Changing a minibinder against a bacterial SnoaL-like protein

Target, a bacterial SnoaL-like domain-containing protein: MHSNAQTLQRFYTAFAQLDHATMAACYAPDATFDDEAFSLKGRDQIGGMWRMLCTSTQKPGAAEHWKLDFSGIEADDRQGKAHWEAHYLFSATGRKVHNIIDGTFTFTPDGLIATHRDRFNFWRWAQQALGAPGLLLGWSPSLKRKVRSTAAGNLKKFLAQG

Starting minibinder, 80 residues: MSEESRRLLLEVIELFEEMIEAREDGDVERFRELYRRFDEKAEELKAVARSDGDVIPLVEILEYALVVVIIEYEFELLQR

This is the structural model for those sequences.
Amino acid sequence: MHSNAQTLQRFYTAFAQLDHATMAACYAPDATFDDEAFSLKGRDQIGGMWRMLCTSTQKPGAAEHWKLDFSGIEADDRQGKAHWEAHYLFSATGRKVHNIIDGTFTFTPDGLIATHRDRFNFWRWAQQALGAPGLLLGWSPSLKRKVRSTAAGNLKKFLAQG
Amino acid sequence: MSEESRRLLLEVIELFEEMIEAREDGDVERFRELYRRFDEKAEELKAVARSDGDVIPLVEILEYALVVVIIEYEFELLQR
């Protein structure tokens, strides 16, 4: 197994255990992350995002719903990919989410994640998290933009507090 | 609009306002119950309002506004 594939294995094993510090250590200092909710630059922002999600998930009522499965890890000297799936509780609605995500990566010569992109079906996620309104509105670019701006604002606030 | 549509629309608006209050109070269980009731009532209103063409866009605006509130509340809950 290529050393970059071993890094991805360590990343997802840590994520399954909600070990955000080990996840953050996998990134280069100037790494970038992009998915349907976030566009982030720098290990500090990316690590902060994972810390926010992991610490919230560790709370009573949320922790018992958490499960992460991963597969299909492949990598070479420059790029990699992984398939992963998360089960968790969407707290505002009390609905259970099973999100299905494909990750793509590039690496520094030193074996750290340089770029990380996750993609999932936003419509499917919205239907699970929100129910019928999510089914109807999950196609909306304006809803996706609002999710992204809200996520960015909340993460910025979270990072400013520590 | 018909009297029935007007009555149902007012009920939907009241549920929306109660959800804002539940969020402000930090009462996630009440917020979840109110959301379930809102969803049921909004579907009832849309069924009644199919002959009242002006009402459907109003319900859709309220549904969009509610989804925004739900997303904001979720991120608040992540921080708590």

The site on the target combined a nonpolar helical surface, including Leu130, Leu137, Leu143 and Val147, with a strand and loop running from Phe90 to Arg95. The binder met it with helices 2 and 3, whose far end reached the target's Met52 and Leu53. All structures and effects described here were computed, not measured. Each round changed the best design so far, called the parent.

Round 1. R32H in helix 2, with I70F and L78T in helix 3, was predicted to bind far worse. The parent's Arg32 had hydrogen-bonded to the backbone of target Ser91, while its Ile70 lay against target Phe90 and its Leu78 against target Met52. Shorter reach, added bulk or lost nonpolar surface could each have mattered, but no reliable complex emerged to distinguish them.

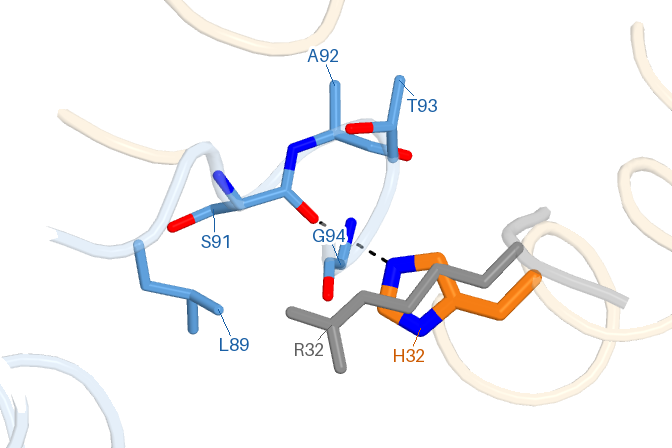
R32H near target Ser91, Thr93 and Gly94, with the old side chain gray, the new one orange and target residues blue. Only one of the repeated predictions is pictured each time, with dashes for its possible hydrogen bonds; the description keeps to bonds found in a majority of the models.

Round 2. Predicted affinity decreased sharply with E72K, E74P and L77V, all in helix 3. Binder Glu72 had formed a salt bridge with target Lys146, which lysine would repel. Binder Glu74 had hydrogen-bonded to the backbone of target Ser91 and Ala92, beside binder Leu77; proline cannot do this and also strains helices. The variant's placement was uncertain, so these remain inferences.

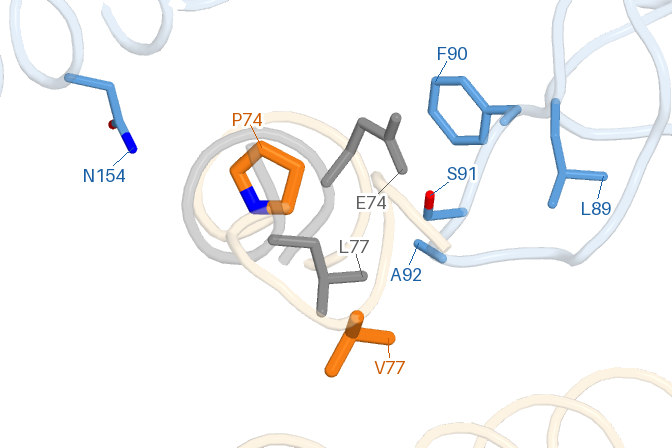
E74P and L77V, laid onto the parent's pose, near target Phe90, Ser91 and Ala92.

Round 3. E74W, L77N and Q79A, toward the end of helix 3, gave a large predicted loss, with no dependable pose. Tryptophan could not reproduce glutamate's hold on the target backbone, and asparagine put a polar group where leucine had covered target Ser91 and Ala92. Alanine gave up a hydrogen bond to the backbone of target Asn154.

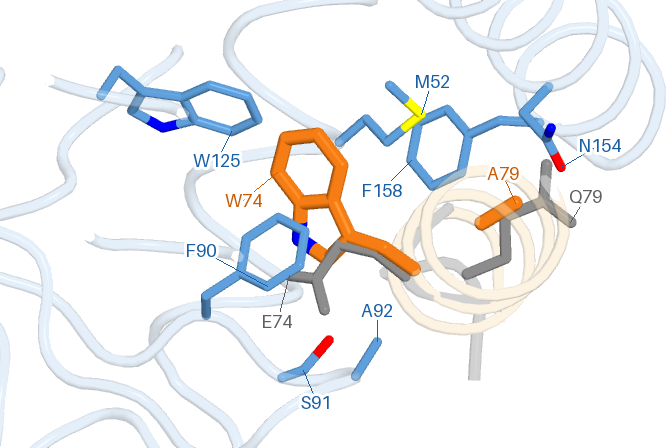
E74W and Q79A with target Phe90, Ser91, Ala92 and Asn154.

Round 4. With V67T, E76Q and L78K in helix 3, predicted binding was much weaker. Binder Val67 had nestled among target Leu130, Leu137 and Leu143, and binder Leu78 against target Met52 and Leu53. A hydroxyl and a charge probably suited these greasy surroundings poorly, though the complex could not be modelled convincingly. Binder Glu76 had only grazed the target.

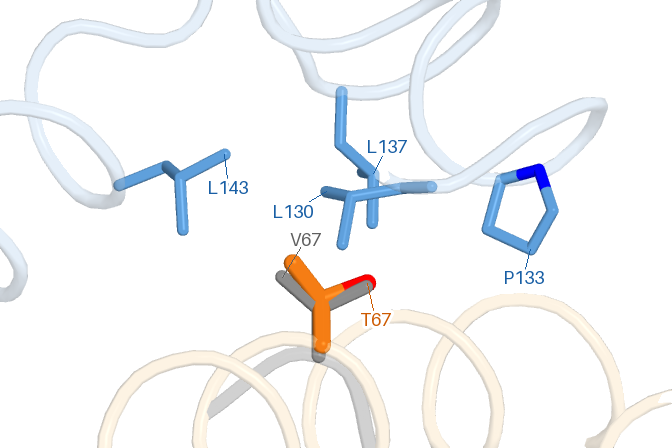
V67T among target Leu130, Pro133, Leu137 and Leu143.

Round 5. V12L in helix 1, with Y64F and F75W in helix 3, was predicted to bind far worse. Binder Val12 had made no lasting target contact. Phenylalanine lacked the hydroxyl that Tyr64 offered target Ser142, and tryptophan may have crowded the space Phe75 filled beside target Thr150 and Ala151. Without a trustworthy pose, the cause stayed open.

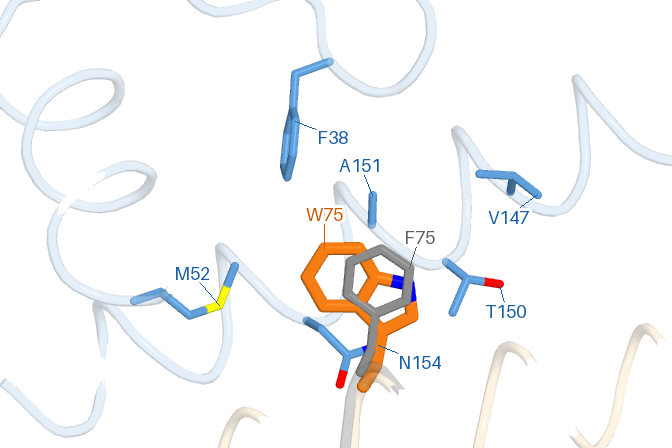
F75W beside target Thr150, Ala151 and Asn154.

Round 6. Q79A and R80Q, at the binder's C-terminus, increased predicted affinity and made the new parent. Ala79 rested against target Asn154 in place of glutamine's hydrogen bond. Gln80 kept the backbone hydrogen bond to target Lys59, and removing a positive charge near that lysine may have helped. Q79A had also appeared in round 3, pointing to its companions as the trouble there.

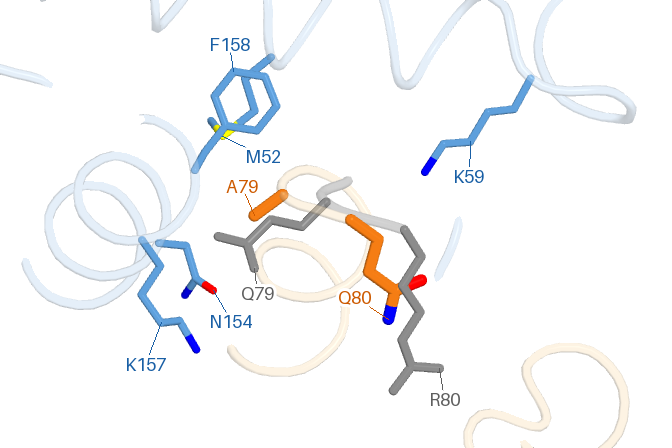
Q79A and R80Q near target Lys59 and Asn154.

Round 7. Y64W and L78I in helix 3 brought a predicted gain, and both were carried forward. Trp64 traded tyrosine's hydrogen bond to target Ser142 for broader contact across Leu137, Ser142 and Leu143, a plausible fit for a large ring. Ile78 stayed against target Met52 and Leu53 and also reached Ser56. Neither change was tried alone.

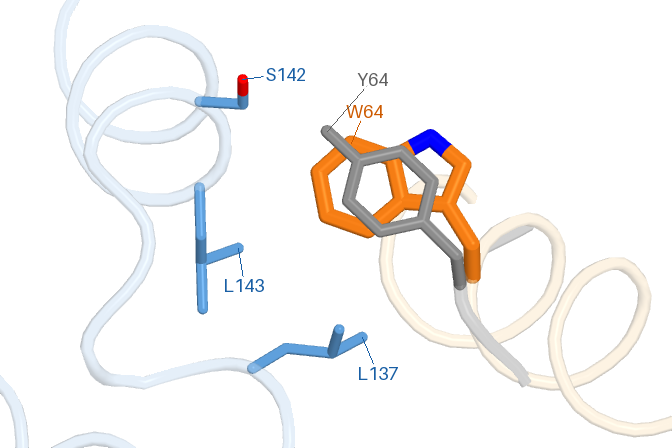
Y64W against target Leu137, Ser142 and Leu143.

Round 8. Combining V28A in helix 2 with I71E in helix 3 decreased predicted affinity severely and left the pose unresolved. Binder Val28 had merely brushed target Ser91, whereas binder Ile71 had sat against target Leu130, Val147 and Thr150. Burying a carboxylate there would cost it its surrounding water, making I71E the likelier cause.

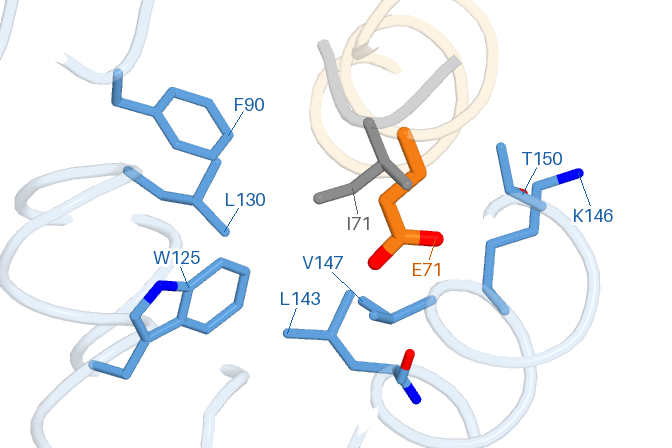
I71E, laid onto the parent's pose, among target Leu130, Val147 and Thr150.

Round 9. Y35F and K46R in helix 2, with E63F in helix 3, were predicted to bind better and entered the parent. Phe35 replaced a hydrogen bond to the backbone of target Leu130 with packing against that residue. Phe63 covered target Pro133 and Leu136, nonpolar surface that glutamate had hardly used, while Arg46 remained peripheral. Binder Asp39 also gained a salt bridge to target Arg95 and a hydrogen bond to the backbone of Ala132, so credit could not be assigned.

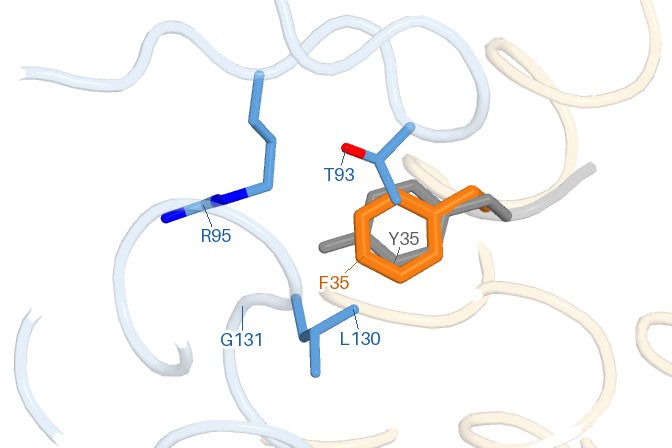
Y35F beside target Thr93, Arg95 and Leu130.

Round 10. F63I and E72D in helix 3 left predicted binding about the same, and the parent stood. Ile63 touched target Leu137 instead of Pro133 and Leu136, and Asp72 kept the salt bridge to target Lys146. Helix 2 picked up contact with target Pro133 while binder Trp64 and Val67 lost some packing, perhaps an even trade.

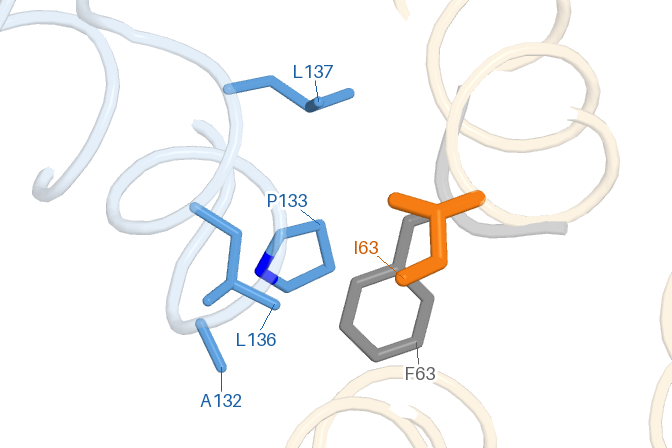
F63I near target Pro133, Leu136 and Leu137.

Round 11. Predicted binding was stronger with I61G, F63I and V68S in helix 3, which made the next parent. Ile63 again met target Leu137, and binder Phe38 and Ala42 settled against target Pro133. Position 61 had no stable target contact before or after, and Ser68 largely gave up valine's contact with target Lys146. Since round 10 showed similar shifts without a gain, the contacts did not explain this result.

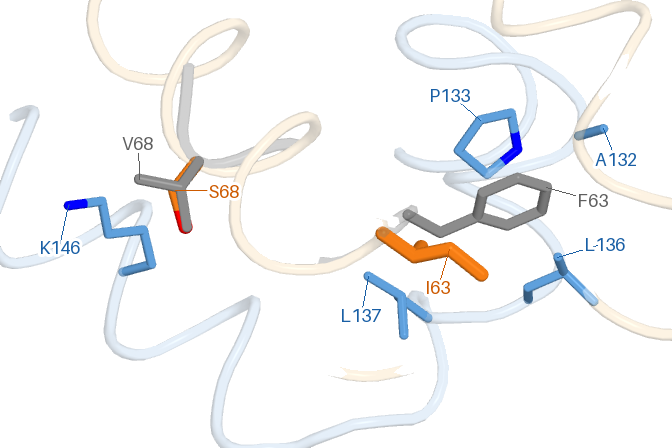
F63I and V68S with target Pro133, Leu137 and Lys146.

Round 12. F35W in helix 2, with E74D and L77Y in helix 3, produced a large predicted loss and no credible complex. All had been touching the target's Phe90–Arg95 segment. Aspartate kept the charge but may have fallen short of the backbone that Glu74 reached, while the larger rings may have crowded the segment.

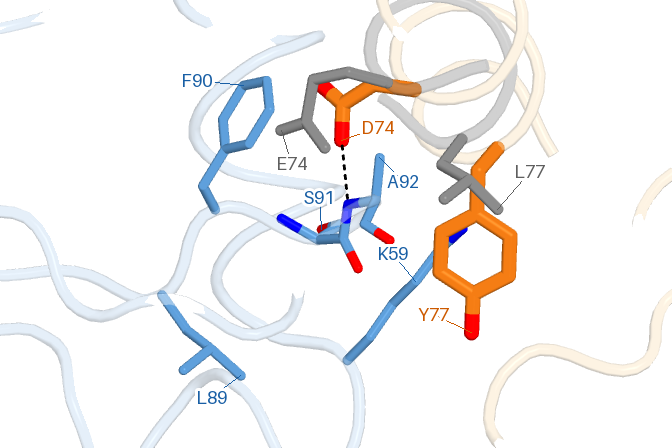
E74D and L77Y near target Phe90, Ser91 and Ala92.

Round 13. D39E in helix 2 and E76D in helix 3 were predicted to bind worse. The longer Glu39 kept its hydrogen bond to target Ala132 but lost the salt bridge to Arg95, and binder Ala42 came off the target. Asp76 gained a hydrogen bond to target Asn154 and a salt bridge to Lys157, which apparently did not compensate.

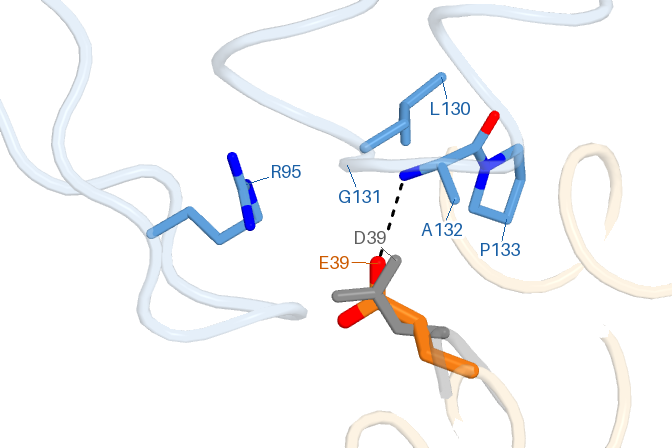
D39E near target Arg95, Ala132 and Pro133.

Round 14. Predicted affinity decreased with I63V, I71V and L77D in helix 3. Val63 still touched target Leu137, but the shortened Val71 no longer reached target Leu130. Asp77 abandoned target Ser91 and Ala92 for a backbone hydrogen bond to Lys59, and binder Asp39 lost its salt bridge. Thinner nonpolar packing was a plausible cause.

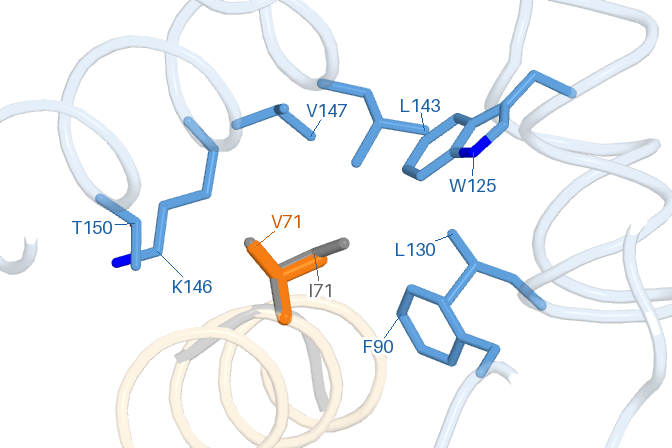
I71V among target Leu130, Val147 and Thr150.

Round 15. V28T in helix 2, with Y73G and L77F in helix 3, made predicted binding far weaker, and the binder could not be placed reliably. Position 28 had been marginal, but binder Tyr73 and Leu77 had both leaned on target Ala92. Glycine removed a side chain and may have loosened the helix, while phenylalanine may have fitted leucine's space badly.

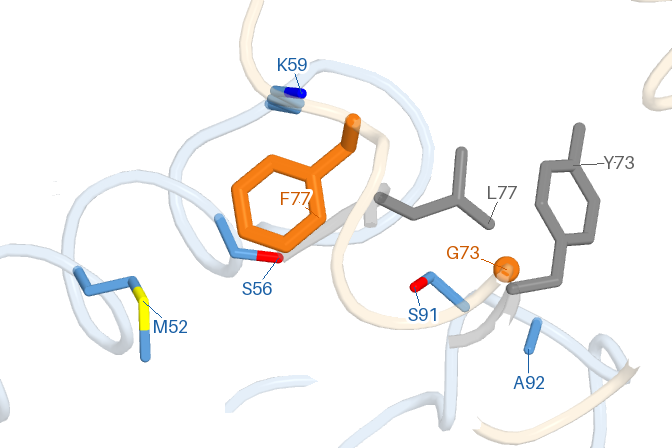
L77F and Y73G near target Ser91 and Ala92.

Round 16. W64V and E74Y in helix 3 led to a predicted loss. Val64 retained only target Leu137 from tryptophan's wide footprint. Tyr74 still lay against target Phe90 but lost the hydrogen bonds to the Ser91 and Ala92 backbone. Either could explain the result, and every round replacing Glu74 had lowered predicted affinity, although always alongside other changes.

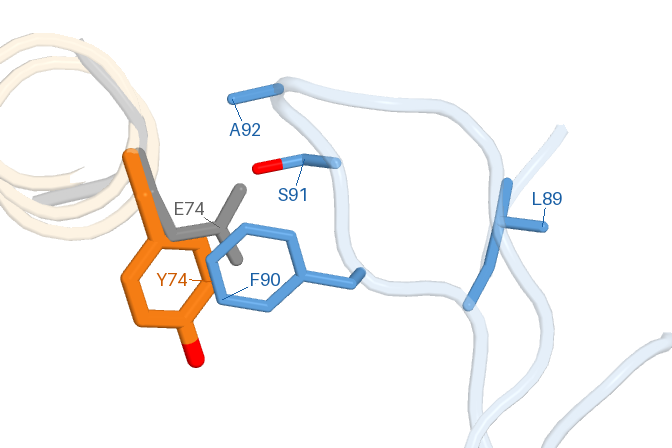
E74Y beside target Phe90, Ser91 and Ala92.

Round 17. D54E and E72D in helix 3 left predicted affinity essentially unchanged, so neither was kept. Position 54 made no persistent target contact in either form. Asp72 again preserved the salt bridge to target Lys146, suggesting that charge mattered more than length here.

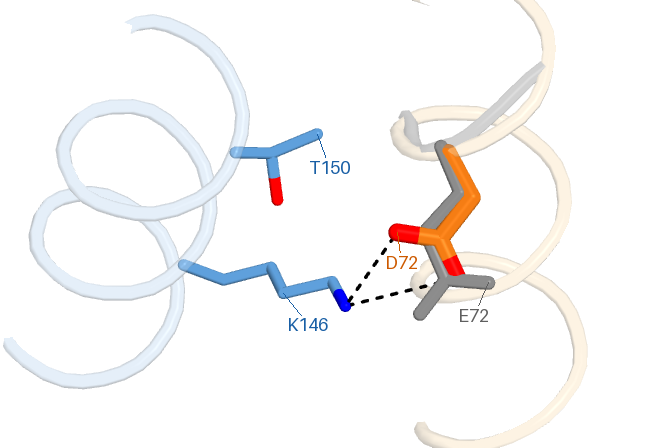
E72D with target Lys146 and Thr150.

The best design came from round 11 and was predicted to bind far better than the start, with a confidently modelled interface. It carried Y35F, K46R, I61G, E63I, Y64W, V68S, L78I, Q79A and R80Q.

Final sequence: MSEESRRLLLEVIELFEEMIEAREDGDVERFRELFRRFDEKAEELRAVARSDGDVIPLVEGLIWALVSVIIEYEFELIAQ

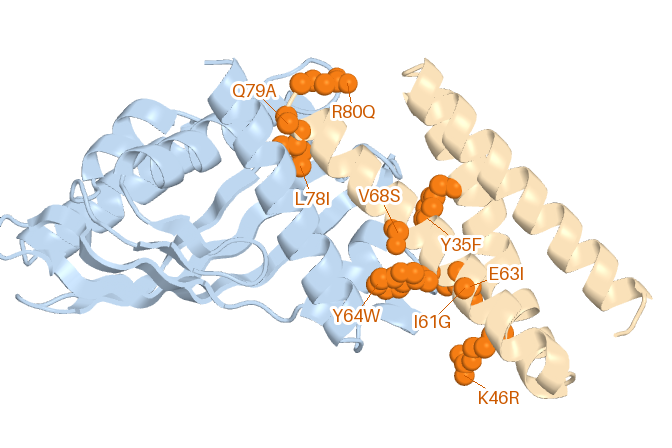
The whole final complex, with the target pale blue, the binder pale orange and side chains differing from the start as orange spheres.

Although changes were always tested in groups, the predictions favored a nonpolar binder face on the target's helices: a broad ring at 64, valine at 67, isoleucine at 71, phenylalanine at 75 and a hydrophobic residue at 63, with leucine or isoleucine at 78 against target Met52 and Leu53. Around the target's Phe90–Arg95 segment, they favored binder Glu74 and Arg32 for backbone hydrogen bonds, with Phe35, Tyr73 and Leu77 packed alongside. They also favored binder Asp39 opposite target Arg95, either acid at 72 opposite target Lys146, and an uncharged Ala79 and Gln80. They argued against polar or charged side chains at binder positions 67, 71 and 78, shrinking 64 or 71, and replacing Glu74 or Leu77.